The starting design is a nanobody modelled against a PaaI family thioesterase from Paracoccaceae. All three of its CDR loops rest on a patch of target strands and the turns that join them.

Target sequence: MTLATPPVTPPAPTPDMRGFGDYVGTRTIAIRPNWGLVELDLDAWHLNGIPTVHGGVLLTLLDHACGAALTHGSDKALGRAAVTLSLNASFVRGVTGGKIFGIGTCVKRGRSIAFCDAQVEDETGRLIAKASGSFKMMK

Starting nanobody: EVQLVESGGGQVETGGSLRLSCQASGSLSRMFELAWFRQRPGKEREFVATIFALPGSPTYGSSVKGRFTISRDNAKSTVYLQMNSLKPEDTAVYYCYALTRLSESWGQGTQVTVSS

Modelled complex:
């Protein structure tokens, strides 16, 4: 699989850390019941050749935001509470730098399957991307 | 950087109602989260209710669910806490809280006292 190429070899993830998310640089800011906030400081290696932020980077941030929205009240660390079954995204606006925010909302939490919405905004609140998805809740 | 000013606190008898207000110095729609917390005598500050910028259900602490309602008026940059069926254990200083893209902010607090 194609991954972003960081300038240095990243450290191995710990058992409670997100390996790929750390690689991209996405960070959790807040976890609340059915809601999560994550962020990413954009760097040049997050961009495609146009340039604008790579769609895969946006998908990573959207997925992380959904996971954050599912984590409150779990004994499990973020990234271990649920696994992605589907994530459908629309990329609405380009962005080349600065900080972007992923906001996730759990719309419906069933016994084993949850449904989330997420969106990415820039520092001024403009919509960059949005997604909806389904997730398998881990026991 | 965001200024939050609470009002509406006071003394009320058990079973009574109060409405707290929190006026913010900026647009509510640009804040990720607006919330109320409280600190009861001798206790740590605890979560009461939160409302988010995105459409969605507000969330409440278990001890207040069904009795308190959080709402907002974006035109007035104001968030409200309607407190019904008040009990002596609701006696506390109530704090407004905002989470923004830059920082989190707290109000100075407003005292609510519920008498027997």
């Amino acid at each position: 699989m194609t991954l972003a190429t960081p300038p240095v070899t990243p450290p191995a993830p710990t058992p409670d850390m997100r390996g790929f998310g750390d690689y991209v640089g996405t960070r959790t800011i807040a976890i609340r019941p059915n809601w999560g906030l994550v962020e990413l400081d954009l760097d040049a290696w997050h961009l495609n050749g146009i340039p604008t932020v790579h769609g895969g980077v946006l998908l990573t941030l959207l997925d992380h935001a959904c996971g954050a929205a599912l984590t409150h009240g779990s004994d499990k660390a973020l990234g271990r509470a649920a696994v992605t079954l589907s994530l459908n995204a629309s990329f609405v606006r380009g962005v080349t730098g600065g900080k972007i925010f992923g906001i996730g909302t759990c719309v419906k939490r069933g016994r084993s399957i949850a449904f989330c919405d997420a969106q990415v905004e820039d520092e001024t609140g403009r919509l960059i991307a949005k997604a909806s998805g389904s997730f398998k809740m881990m026991k | 950087e965001v200024q939050l000013v609470e009002s509406g606190g006071g003394q009320v008898e058990t079973g009574g109602s109060l409405r707290l207000s929190c006026q913010a110095s900026g647009s509510l729609s640009r804040m990720f989260e607006l919330a109320w917390f409280r600190q009861r005598p001798g206790k740590e500050r605890e979560f009461v209710a939160t409302i988010f910028a995105l459409p969605g259900s507000p969330t409440y602490g278990s001890s207040v669910k069904g009795r308190f309602t959080i709402s907002r008026d974006n035109a007035k940059s104001t968030v409200y806490l309607q407190m019904n069926s008040l009990k002596p254990e609701d006696t506390a200083v109530y704090y407004c809280y905002a989470l923004t893209r830059l920082s989190e902010s707290w109000g100075q607090g407003t005292q609510v006292t519920v008498s027997s």

Binder F32 lies against target W35, L37, F101 and I103, with binder F52, L54, T59 and L99 making contacts nearby. Salt bridges join binder E33 to target R32 and binder R101 to target E121. Numbering is sequential along each chain and follows no antibody scheme. Every structure and effect described here is computed, not measured. Each candidate is made from the parent, the best design so far, and compared with it.

## Candidate 1

Problem: What does F32->M + T59->H do to the nanobody?

Solution: It scores far below the parent. The substitutions remove an aromatic ring from the target's hydrophobic patch and enlarge the residue beside target P33. No reliable pose emerges, and neither change can be blamed alone.

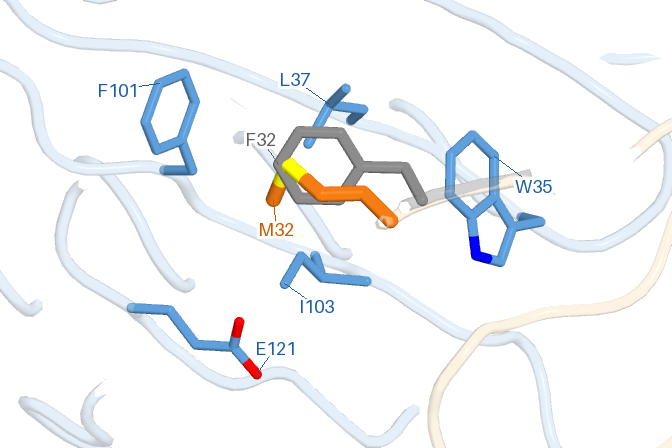
F32->M beside target W35, L37, F101 and I103, with the old side chain gray, the new one orange and target residues blue. Only one of the repeated predictions is pictured each time, with dashes for its possible hydrogen bonds; the discussion ignores those that don't recur across predictions.

## Candidate 2

Problem: How does L99->E in CDR3 fare?

Solution: The calculation strongly disfavors it. The parent's leucine touches target L37, and a charge against that nonpolar side chain is probably costly, though the candidate's placement is uncertain.

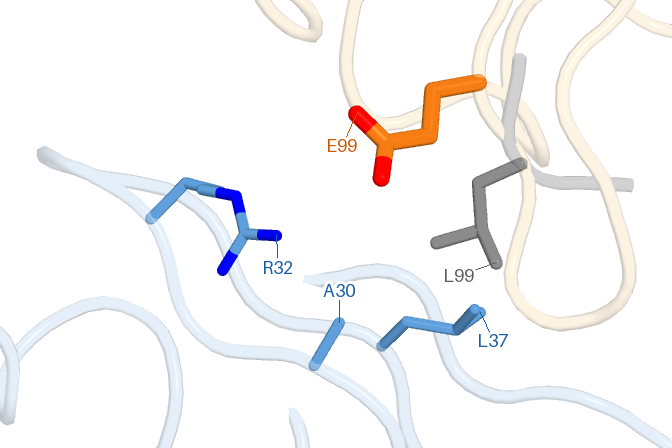
L99->E with target A30, R32 and L37.

## Candidate 3

Problem: What follows from F52->G in CDR2?

Solution: It is expected to reduce affinity. The phenylalanine rests on target R32 and W35. Glycine offers no side chain and may loosen the loop, but there is no dependable pose to confirm this.

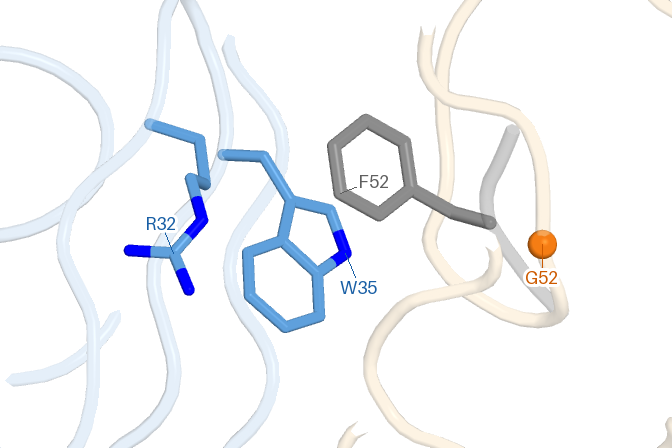
F52->G laid onto the parent's pose, with target R32 and W35.

## Candidate 4

Problem: Does M31->L in CDR1 matter?

Solution: It scores above the parent and is carried forward. Neither side chain touches the target consistently. Binder T50 gains contact with target R32, so the benefit may be indirect.

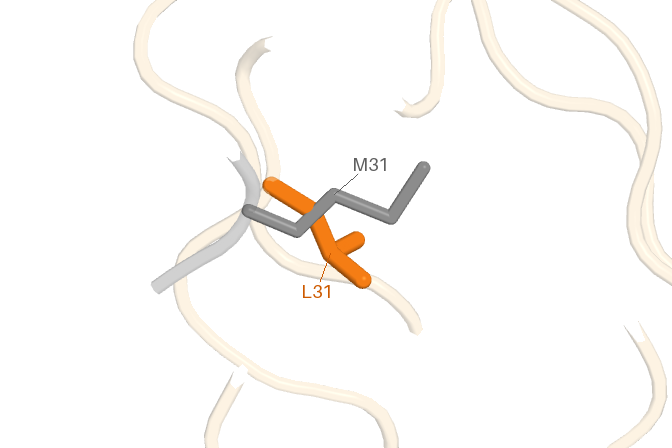
M31->L, with no target residue near enough to draw.

## Candidate 5

Problem: What happens with F52->P + L54->I + P55->G?

Solution: The modelled interaction gets stronger, and all three are kept. Binder P52 retains the contact with target W35 but gives up R32. Binder L54 only grazes the target in the parent, whereas I54 sits against target I103 and makes a backbone hydrogen bond to W35. Binder G55 brushes target W35 and T105, and binder E33 now also meets W35. Moving the proline may reshape CDR2 to fit the strands, but no single substitution can take the credit.

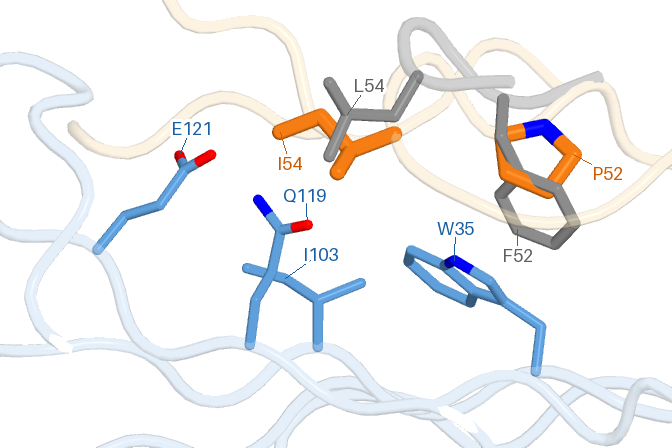
L54->I and F52->P near target W35, I103, Q119 and E121, with the old binder laid onto the new pose.

## Candidate 6

Problem: How does L28->I + S57->L compare with the parent?

Solution: The pair is disfavored by the calculation. Neither position holds a lasting target contact before or after, so contacts do not explain the result.

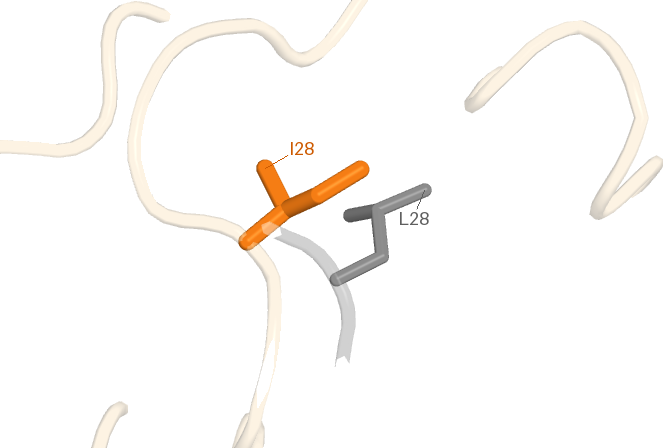
L28->I, with no target residue within drawing range.

## Candidate 7

Problem: What is the effect of R30->N + S57->L?

Solution: It scores about level with the parent, which stays. Binder R30 lies against target T124 and G125, while N30 only skims target E123. Binder position 57 stays unengaged, and binder F37 gains contact with target R32. The contacts of binder R30 appear dispensable.

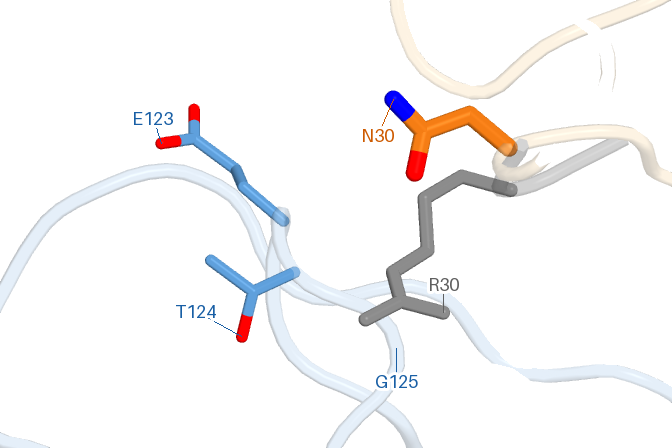
R30->N with target E123, T124 and G125.

## Candidate 8

Problem: What comes of T100->S in CDR3?

Solution: It is expected to hurt. Neither residue steadily engages the target, and the added contacts, binder E33 with target R32 and binder L99 with target I29, do not account for the drop. Threonine's branch may support the loop's shape.

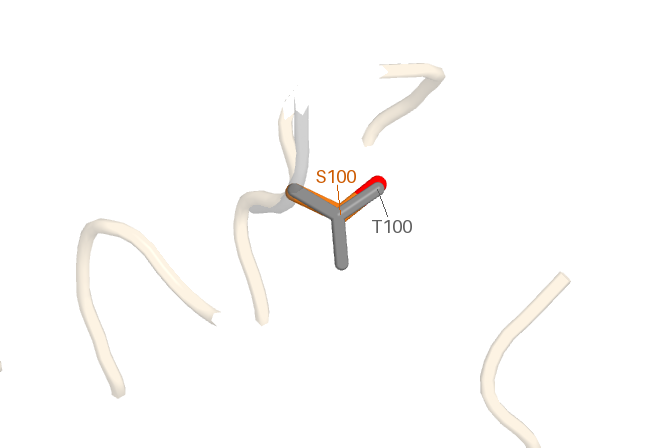
T100->S, with no target residue close enough to show.

## Candidate 9

Problem: What does S57->L do alone?

Solution: Predicted affinity is essentially unchanged, and the substitution is not kept. Neither side chain settles on the target. This points to L28->I as the likelier cause of the loss in candidate 6.

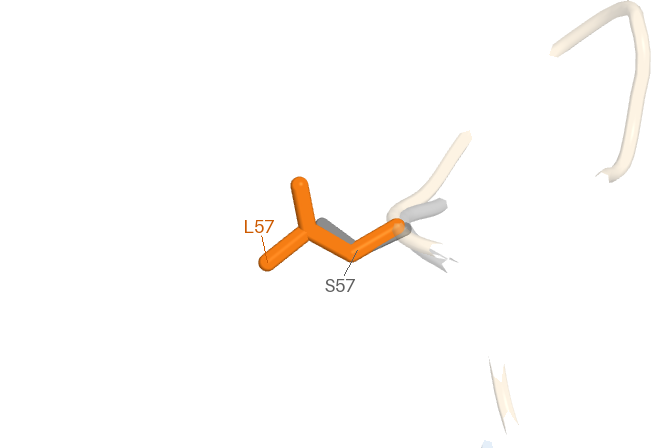
S57->L, with no target residue near enough to draw.

## Candidate 10

Problem: How does R30->N + L102->R fare?

Solution: The calculation favors it, and it becomes the parent. Binder position 30 lets go of target T124 and G125, position 102 has no steady partner either way, and binder L99 gains contact with target I29. Candidates 7 and 9 suggest that R30->N is neutral, but L102->R is not tested alone, and the contacts offer no clear cause.

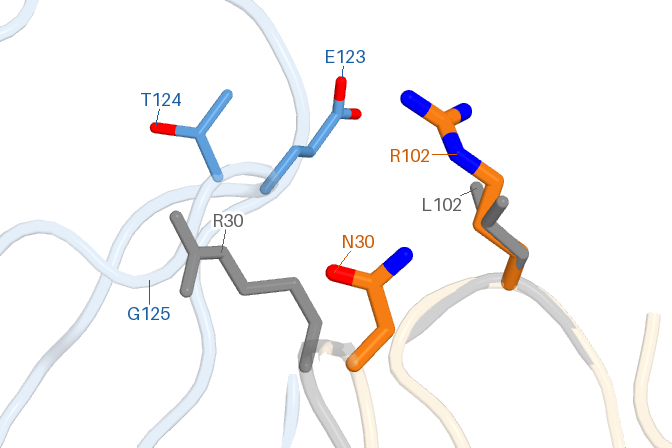
R30->N and L102->R with target E123, T124 and G125.

## Candidate 11

Problem: What results from N30->S + P52->L + I54->V?

Solution: The modelled interaction gets weaker. Binder position 30 remains out of contact, and L52 still meets target W35. The shorter V54 loses both target I103 and the backbone hydrogen bond to W35. Binder E33 also leaves target W35, and binder T59 loses its hydrogen bond to target P33. CDR2 seems to sit less well, though the three effects cannot be separated.

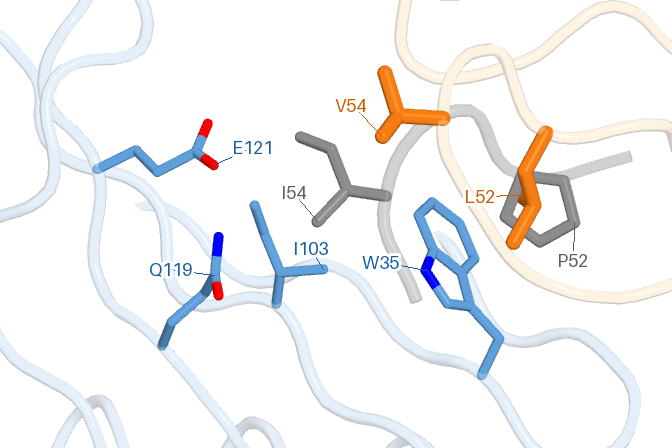
I54->V and P52->L with target W35, I103, Q119 and E121.

## Candidate 12

Problem: What does G55->I do in CDR2?

Solution: It is expected to enhance affinity and is carried forward. Where glycine only brushes the surface, isoleucine nestles against target I103, T105, A118 and Q119. The backbone hydrogen bond to target W35 passes from binder I54 to I55, and I54 gains contact with target E121. The branched nonpolar side chain probably covers strand surface that glycine leaves open.

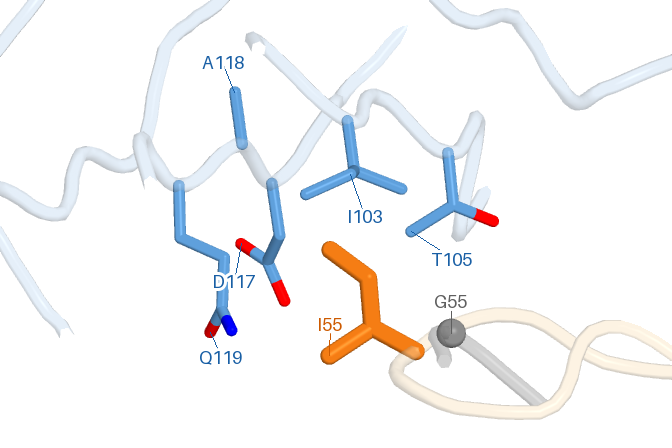
G55->I with target I103, T105, A118 and Q119.

## Candidate 13

Problem: How does T59->V compare with the parent?

Solution: It scores below the parent. Valine has nearly the shape of threonine and still touches target P33, but the hydrogen bond to that residue's backbone is gone. The hydroxyl is the likely difference.

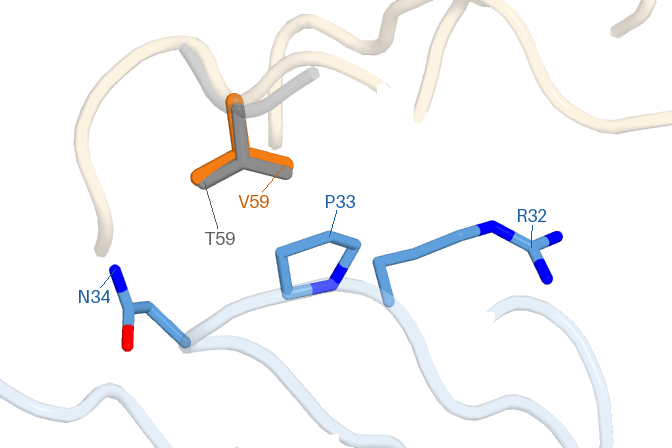
T59->V with target R32, P33 and N34.

## Candidate 14

Problem: What follows from G56->T?

Solution: The modelled interaction gets much weaker. Glycine lightly touches target W35 and T105, while threonine makes no steady contact. Binder I55 now leans on target W35 but loses its hydrogen bond there and its contact with I103, and binder I54 leaves target E121. Glycine may permit a backbone shape that positions these neighbors.

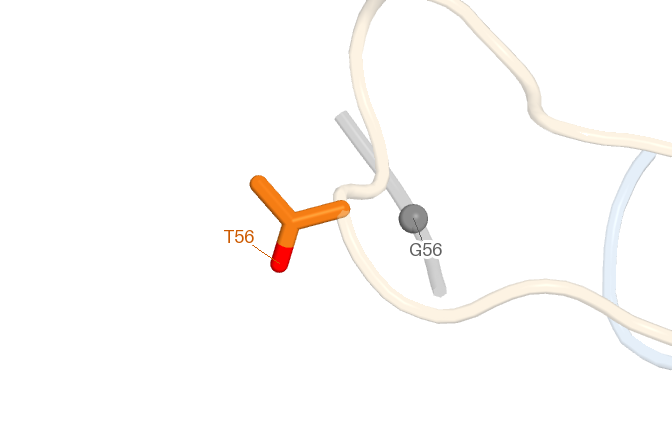
G56->T, with the old binder laid onto the new pose and no target residue close enough to draw.

## Candidate 15

Problem: What is the effect of R101->S in CDR3?

Solution: The calculation finds little difference, so the parent stays. Serine gives up the salt bridge to target E121, but still touches target F101 and forms a hydrogen bond to the backbone of target E123. Binder N30 also reaches target T124. These gains may offset the lost charge pair.

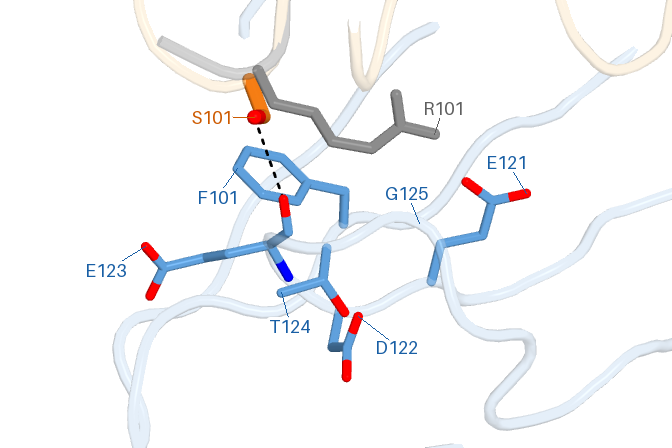
Binder R101->S with target F101 and E121 through G125.

## Candidate 16

Problem: What happens with T59->F?

Solution: It is expected to reduce affinity sharply. The ring spreads over target P33, N34, W35 and T105, but the hydrogen bond to P33 disappears. Binder I55 also loses its hydrogen bond to target W35 and its contact with T105. The extra bulk probably displaces CDR2, compounding the loss of the hydroxyl.

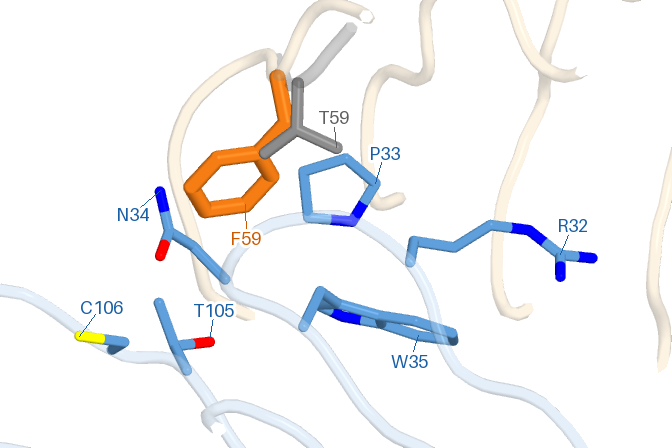
T59->F with target P33, N34, W35 and T105.

## The resulting design

Candidate 12 is the best design overall and scores far above the start. It carries R30->N + M31->L + F52->P + L54->I + P55->I + L102->R, and its interface is predicted with confidence.

Final nanobody: EVQLVESGGGQVETGGSLRLSCQASGSLSNLFELAWFRQRPGKEREFVATIPAIIGSPTYGSSVKGRFTISRDNAKSTVYLQMNSLKPEDTAVYYCYALTRRSESWGQGTQVTVSS

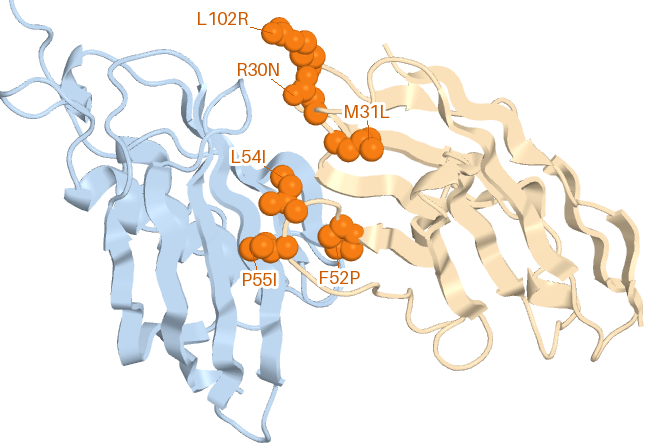
The whole final complex, with the target pale blue, the binder pale orange and side chains that differ from the start as orange spheres.

The predictions favor a binder that covers the target's W35, L37, F101 and I103 with nonpolar side chains: binder F32, P52, I54, I55 and L99. In CDR2 they favor isoleucine at 55 with its backbone bonded to target W35, glycine at 56, and threonine at 59 to reach the backbone of target P33. Target R32 is met by binder E33, F47 and T50. Binder position 101 accepts arginine or serine, and 57 accepts serine or leucine.

The predictions argue against glutamate at binder position 99, glycine at 52, threonine at 56, and a bulky or hydroxyl-free residue at 59. They also favor keeping binder T100, and probably L28, even though neither steadily touches the target.